Reading a Designed Interface on ExbD, One Substitution at a Time

Our target is ExbD, a bacterial membrane protein that works with ExbB and TonB to power transport across the outer membrane. Nothing here was measured in a laboratory: the structures and the binding outcomes are all computed predictions.

The target's sequence: MAYNLKMNDSGLSGNVIHSWTVPIVLDKLTVKEIIKIRVEREVEKYNETTAGYFNGLIQPKEAESTKEGFRLKEKRKIDTKEQVEKAIKGFEENSFLVLINDSQVDNLDEVIELTENTEISFVKMIPLVGG

The starting binder, 73 residues long: MLERVLRELRRRGVLKGEPSPEQVRRLAAIVARLLGVDEDAISEEEFERLALGMVRRLSRRILRAIVEEAMAQ

How does this small helical protein sit? Its second helix brings Arg33, Leu34 and Leu35 to two target loops. Arg33 hydrogen-bonds to the backbone of the target's Pro127 and Leu128, Leu34 packs against Ile126 and Leu128, and Leu35 covers Leu12 and Ser13. On helix 3, Met54 also rests on Leu12, while Arg57 pairs its charge with Asp102, packs on Leu99 and Asp102, hydrogen-bonds to the backbone of Leu12, and joins Gln104 backbone to backbone. In the next loop, Leu58 packs on Leu12, and Ser59 hydrogen-bonds to Gln104 and Asp106. On helix 4, Arg61 forms a salt bridge with Asp106 and Ile66 packs on Leu128. This is our first reference.

What happens if helix 2 takes R33Y + L35E and the loop takes L58F? Predicted affinity falls, and the reference stays. Arg33 had held the backbone of Pro127 and Leu128, while Leu35 and Leu58 had packed on Leu12. The new side chains cannot be placed with confidence. Putting a charged Glu where Leu met Leu12 probably hurts, though the three changes cannot be separated.

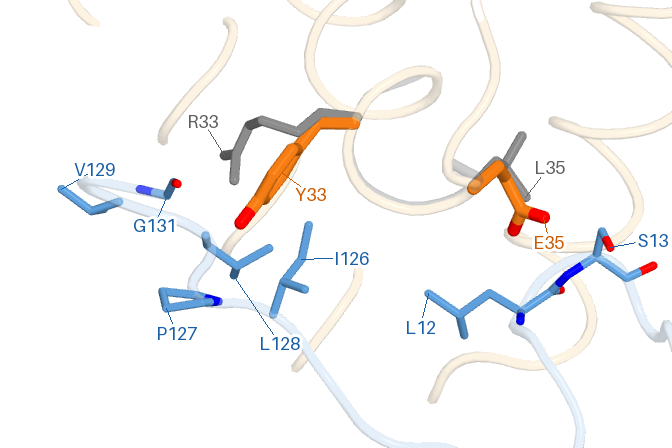
R33Y and L35E laid onto the earlier pose, with the old side chains gray, the new ones orange, and target residues including Leu12, Ser13, Pro127 and Leu128 blue. Here and below, any dashes link polar atoms that lie close in one sampled model; some don't hold up in repeat predictions, and the text doesn't count them.

Would a gentler set do, R33K + L50M + A65V, which keeps the positive charge at 33? This candidate also ranks lower than the reference, which we keep. Arg33 made the backbone hydrogen bonds; Leu50 on helix 3 and Ala65 on helix 4 only grazed Ser13 and Leu128. The variant's contacts are not reliably modelled, so they do not show which substitution costs most.

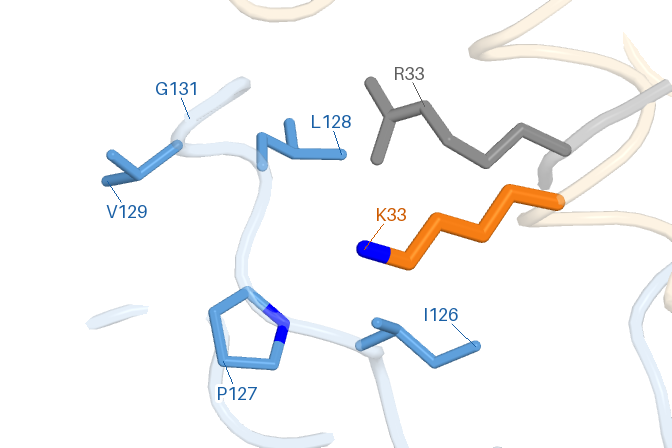
R33K on the binder, near the target's Ile126, Pro127 and Leu128.

And L6A, on helix 1? The score is about level with the reference, which remains in place. Neither Leu6 nor Ala6 has a lasting contact with the target, so the substitution presumably has little to disturb at the interface.

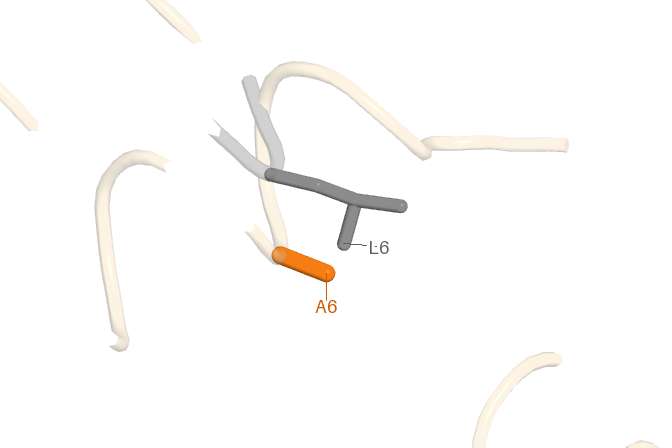
L6A on the binder, with no target residue close enough to be drawn.

Can the binder accept L34E + L58V + I62S, spread over helix 2, the loop and helix 4? It scores far below the reference, which stands. Leu34 had packed on Ile126 and Leu128, Leu58 on Leu12, and Ile62 had lightly touched Asn94 and Gln104. No replacement contact can be trusted. A likely contributor is the charge of Glu34 among greasy target residues, but the trio was tested together.

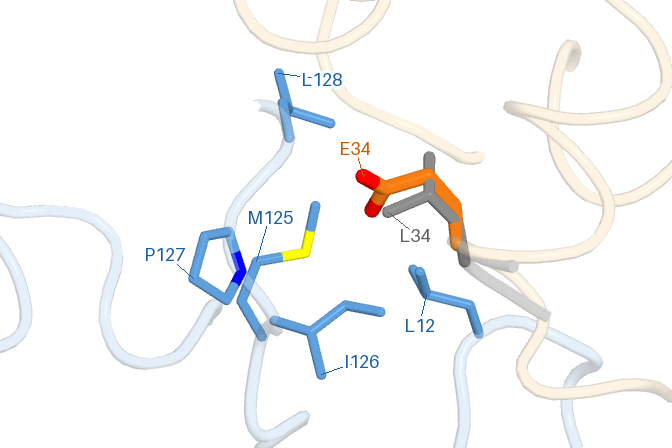
L34E laid onto the earlier pose, near the target's Leu12, Met125, Ile126, Pro127 and Leu128.

How much rests on the arginines? Try R57A + L58H + R61Y. The modelled interface deteriorates severely, and the reference holds. Arg57 had its salt bridge with Asp102 and its ties to Leu12, Leu99 and Gln104; Arg61 had paired with Asp106; Leu58 had packed on Leu12. The new arrangement is uncertain, but both arginine charges facing target aspartates are gone, which plausibly matters.

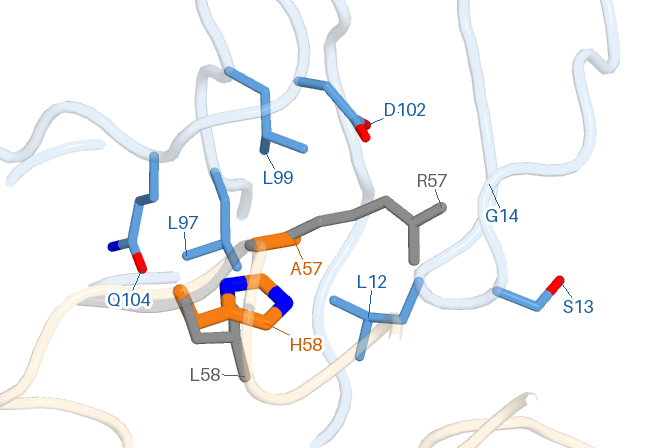
R57A and L58H laid onto the earlier pose, near target residues including Leu12, Leu99, Asp102 and Gln104.

What of A51S on helix 3 with I62T on helix 4? Predicted affinity rises by a large margin, and this pair becomes the reference. Residue 51 has no steady target contact before or after. Ile62 only brushed Asn94 and Gln104, whereas Thr62 hydrogen-bonds to Gln104. Glu69 now packs on Leu128, though Arg61 loses its salt bridge with Asp106. Thr's polar group suits Gln104, a probable part of the gain, but the pair was not split.

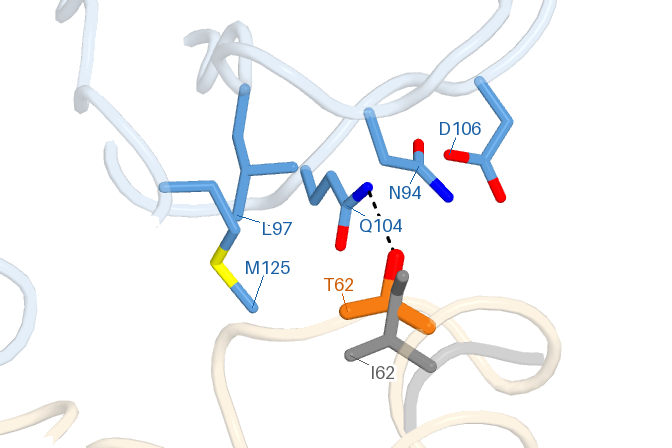
I62T on the binder, near the target's Asn94, Leu97, Gln104, Asp106 and Met125.

Can we trim one side chain and grease another, with L35A + E69I? The candidate is a far poorer predicted binder, so the reference is unchanged. Leu35 had packed on Leu12 and Ser13; Ala35 just grazes Ser13. At the far end of helix 4, Ile69 packs on Leu128 as Glu69 did. The smaller Ala35 probably leaves Leu12 less covered, although the pairing prevents a firm verdict.

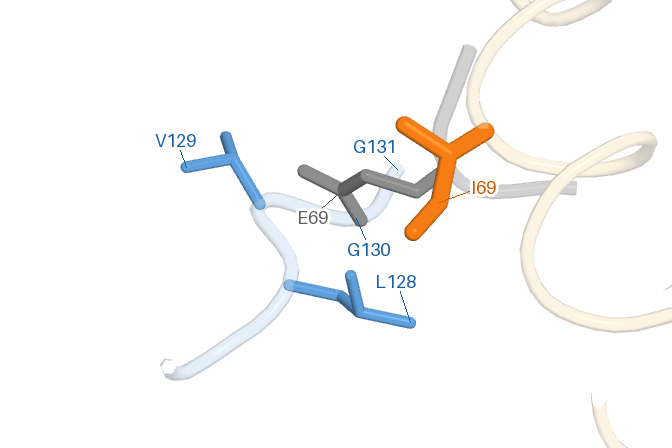
E69I on the binder, near the target's Leu128, Val129, Gly130 and Gly131.

Suppose we make L34F + R57V + R61E. Does an aromatic ring at 34 compensate for two lost arginines? It ranks far lower, and the reference stays put. Leu34 had packed on Leu12, Met125, Ile126 and Leu128, Arg57 had its full network around Asp102, and Arg61 lightly touched Asp106. The new contacts are unresolved. Val57 cannot pair with Asp102, and Glu61 brings a negative charge towards Asp106; both probably count against it.

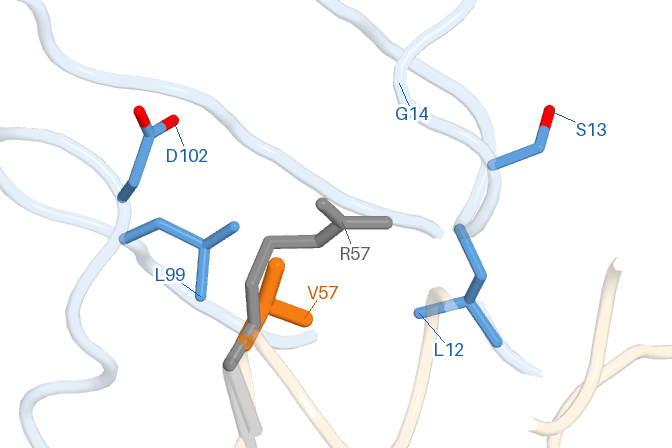
R57V on the binder, near the target's Leu12, Ser13, Gly14, Leu99 and Asp102.

Do residues with only light contacts matter? Consider I30A + L58N + A65V. The candidate scores far below the reference, which we retain. Ile30 on helix 2 and Ala65 had skimmed Leu128, and Leu58 had touched Leu12, Leu97 and Gln104. With no dependable new pose, the contacts don't say which change is to blame; polar Asn beside two leucines is one suspect.

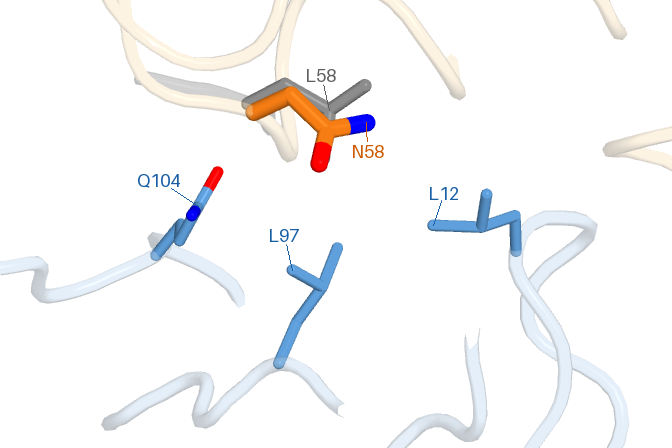
L58N laid onto the earlier pose, near the target's Leu12, Leu97 and Gln104.

What if L58F is made alone? Predicted affinity drops steeply, and the reference survives. Leu58 lightly contacted Leu12, Leu97 and Gln104, and where Phe58 settles is unclear. Phe is greasy too, so lost greasiness is not the explanation; its larger size may be hard to fit in this setting.

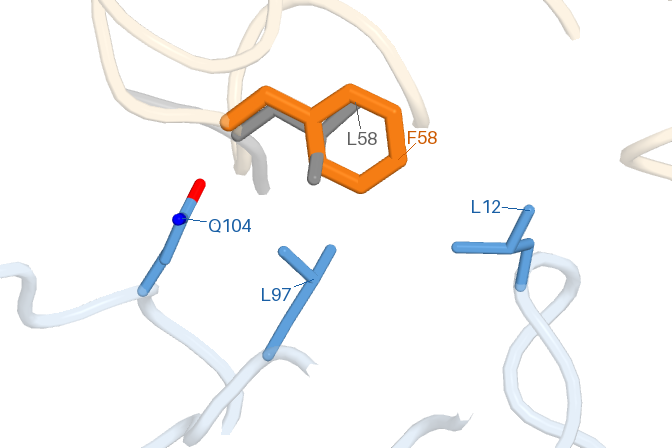
L58F on the binder, near the target's Leu12, Leu97 and Gln104.

Could a charged residue help on helix 4, with A65E by itself? The modelled interface improves, and this is the new reference. Ala65 barely met Leu128. Glu65 hydrogen-bonds to Asn94, and nearby Thr62 gains a hydrogen bond to Asn94 as well. A longer, polar side chain probably suits that polar target residue.

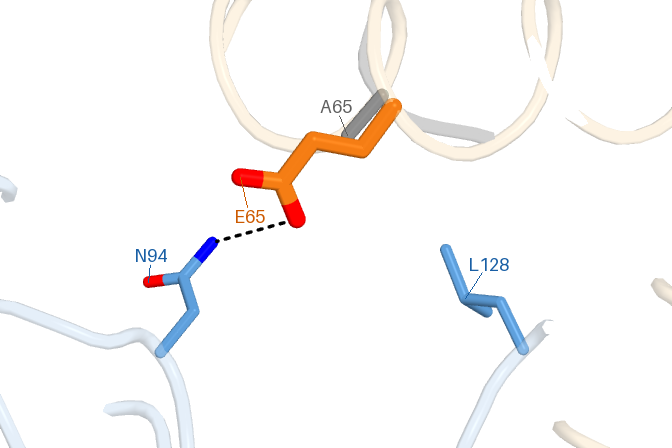
A65E on the binder, near the target's Asn94 and Leu128.

Now take R33K + R57P + L58F: what does proline do at 57? This is a much poorer predicted binder, and the reference stays. Arg33 had packed on Ile126 and hydrogen-bonded to the backbone of Pro127, Arg57 had its Asp102 network, and Leu58 lightly touched Leu12, Leu97 and Gln104. None of the new contacts is well defined. Proline has no charge to offer Asp102, a likely loss within a mixed set.

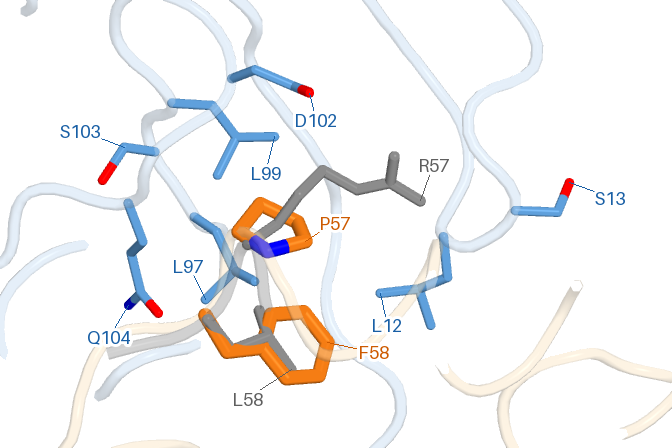
R57P and L58F on the binder, near target residues including Leu12, Leu97, Asp102 and Gln104.

Is any polar residue good enough at 65? Try L50N + E65H. The candidate ranks far below the reference, which is kept. Residue 50 has no steady contact either way. His65 only skims Asn94 and Leu128, losing Glu65's hydrogen bond to Asn94. Thr62 loses its bond to Asn94 and Arg61 its bond to the backbone of Glu92, while Arg57 gains one to the backbone of Ser13. His probably replaces Glu poorly here, but L50N may share the cost.

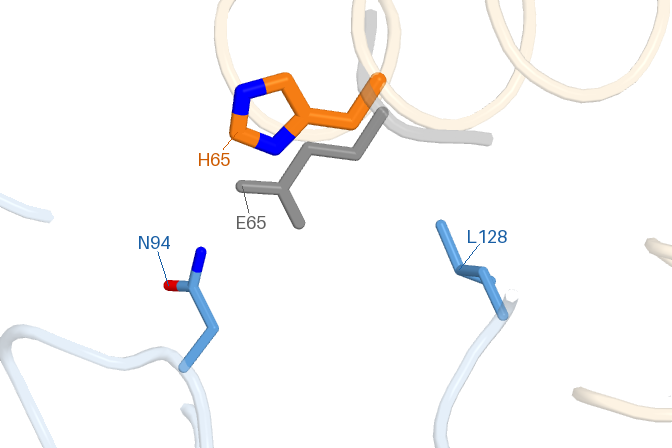
E65H on the binder, near the target's Asn94 and Leu128.

What about R57Y + I66D + E69D? Predicted affinity falls heavily, and the reference is untouched. Arg57 had its salt bridge and hydrogen bonds; Ile66 and Glu69 had both packed on Leu128. The replacements have no reliable placement. Tyr57 cannot supply Arg's positive charge to Asp102, which is probably one cost among several.

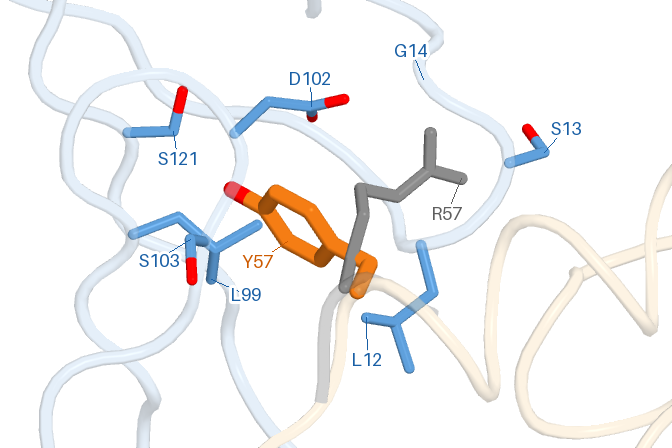
R57Y laid onto the earlier pose, near target residues including Leu12, Leu99, Asp102 and Ser103.

And L34M + L58F + E69A, which brings Phe58 back in new company? It scores above the reference and replaces it. Met34 keeps Leu34's packing on Leu12, Met125, Ile126 and Leu128. Phe58 packs on Leu12 and Leu97, which Leu58 only lightly touched, and Ala69 still packs on Leu128. Arg61 now packs on Asp106 and Glu65 on Asn94, while Ile66 loses its packing on Leu128. The firmer greasy contact at 58 may help, but no single change earns the credit.

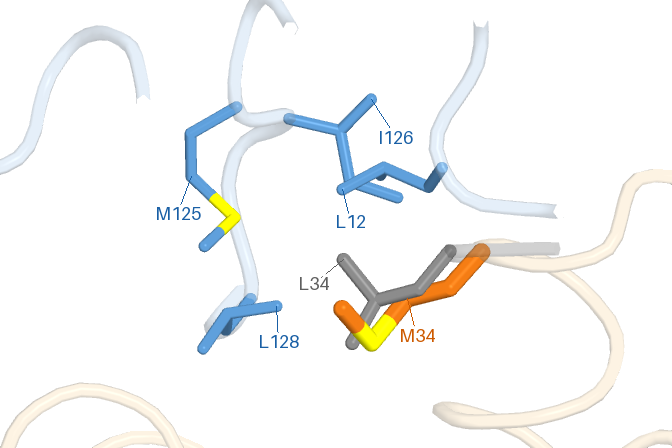
L34M on the binder, near the target's Leu12, Met125, Ile126 and Leu128.

Does a bigger side chain at 66 recover that contact, with I66Y alone? The modelled interface deteriorates greatly, and the reference remains. Ile66 barely met Leu128; Tyr66 does pack on it. Yet Arg33 loses its hydrogen bond to the backbone of Leu128, and Met34 its packing on Leu12 and Ile126. The bulky ring probably disturbs its neighbours.

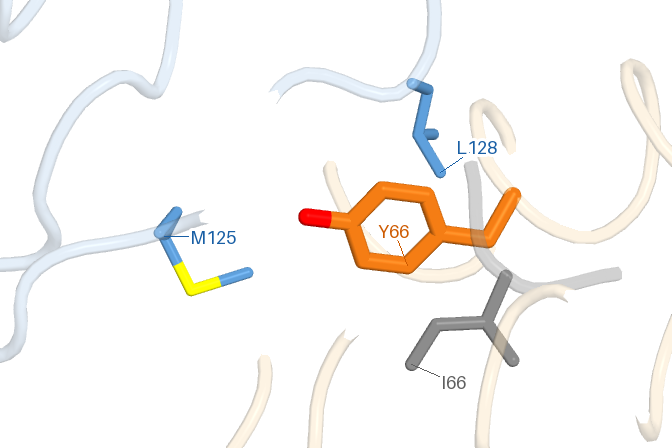
I66Y on the binder, near the target's Met125 and Leu128.

So the best design is the one carrying L34M + A51S + L58F + I62T + A65E + E69A, a far better predicted binder than the start: MLERVLRELRRRGVLKGEPSPEQVRRLAAIVARMLGVDEDAISEEEFERLSLGMVRRFSRRTLREIVEAAMAQ

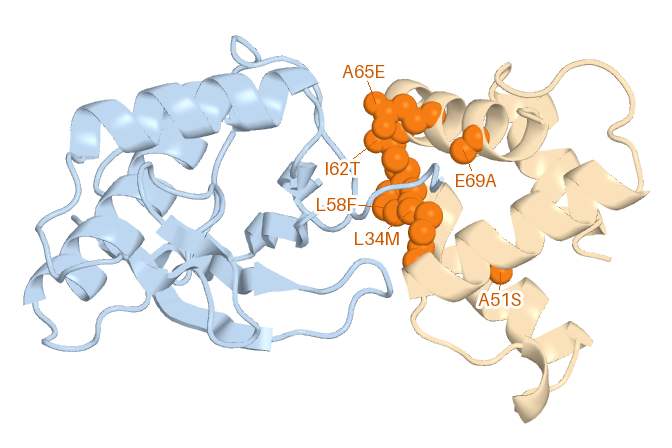
The whole complex, with the target pale blue, the binder pale orange, and the side chains that differ from the start shown as orange spheres.

What does this target want from a binder, as far as the predictions go? They favor Arg at 57, facing Asp102: Ala, Val, Pro and Tyr all came with large losses, though always alongside other changes. They favor keeping Arg33 for the backbone of Pro127 and Leu128, with the same caution. Position 34 wants a flexible greasy side chain, Leu or Met, against Leu12, Ile126 and Leu128; Glu and Phe appeared only in losing sets. Leu35 looks worth keeping near Leu12 and Ser13. Near Asn94 and Gln104, the predictions favor Thr62 and Glu65, with the clearest evidence for Glu65, which was tested alone. Phe58 depends on its surroundings: poor alone in one reference, part of a gain in a later one. Ala is acceptable at 69 in the best combination. What to avoid is a charge in the greasy patch around Leu12 and Leu128, the loss of Arg57, and bulk at 66, where touching Leu128 more firmly came at the neighbours' expense.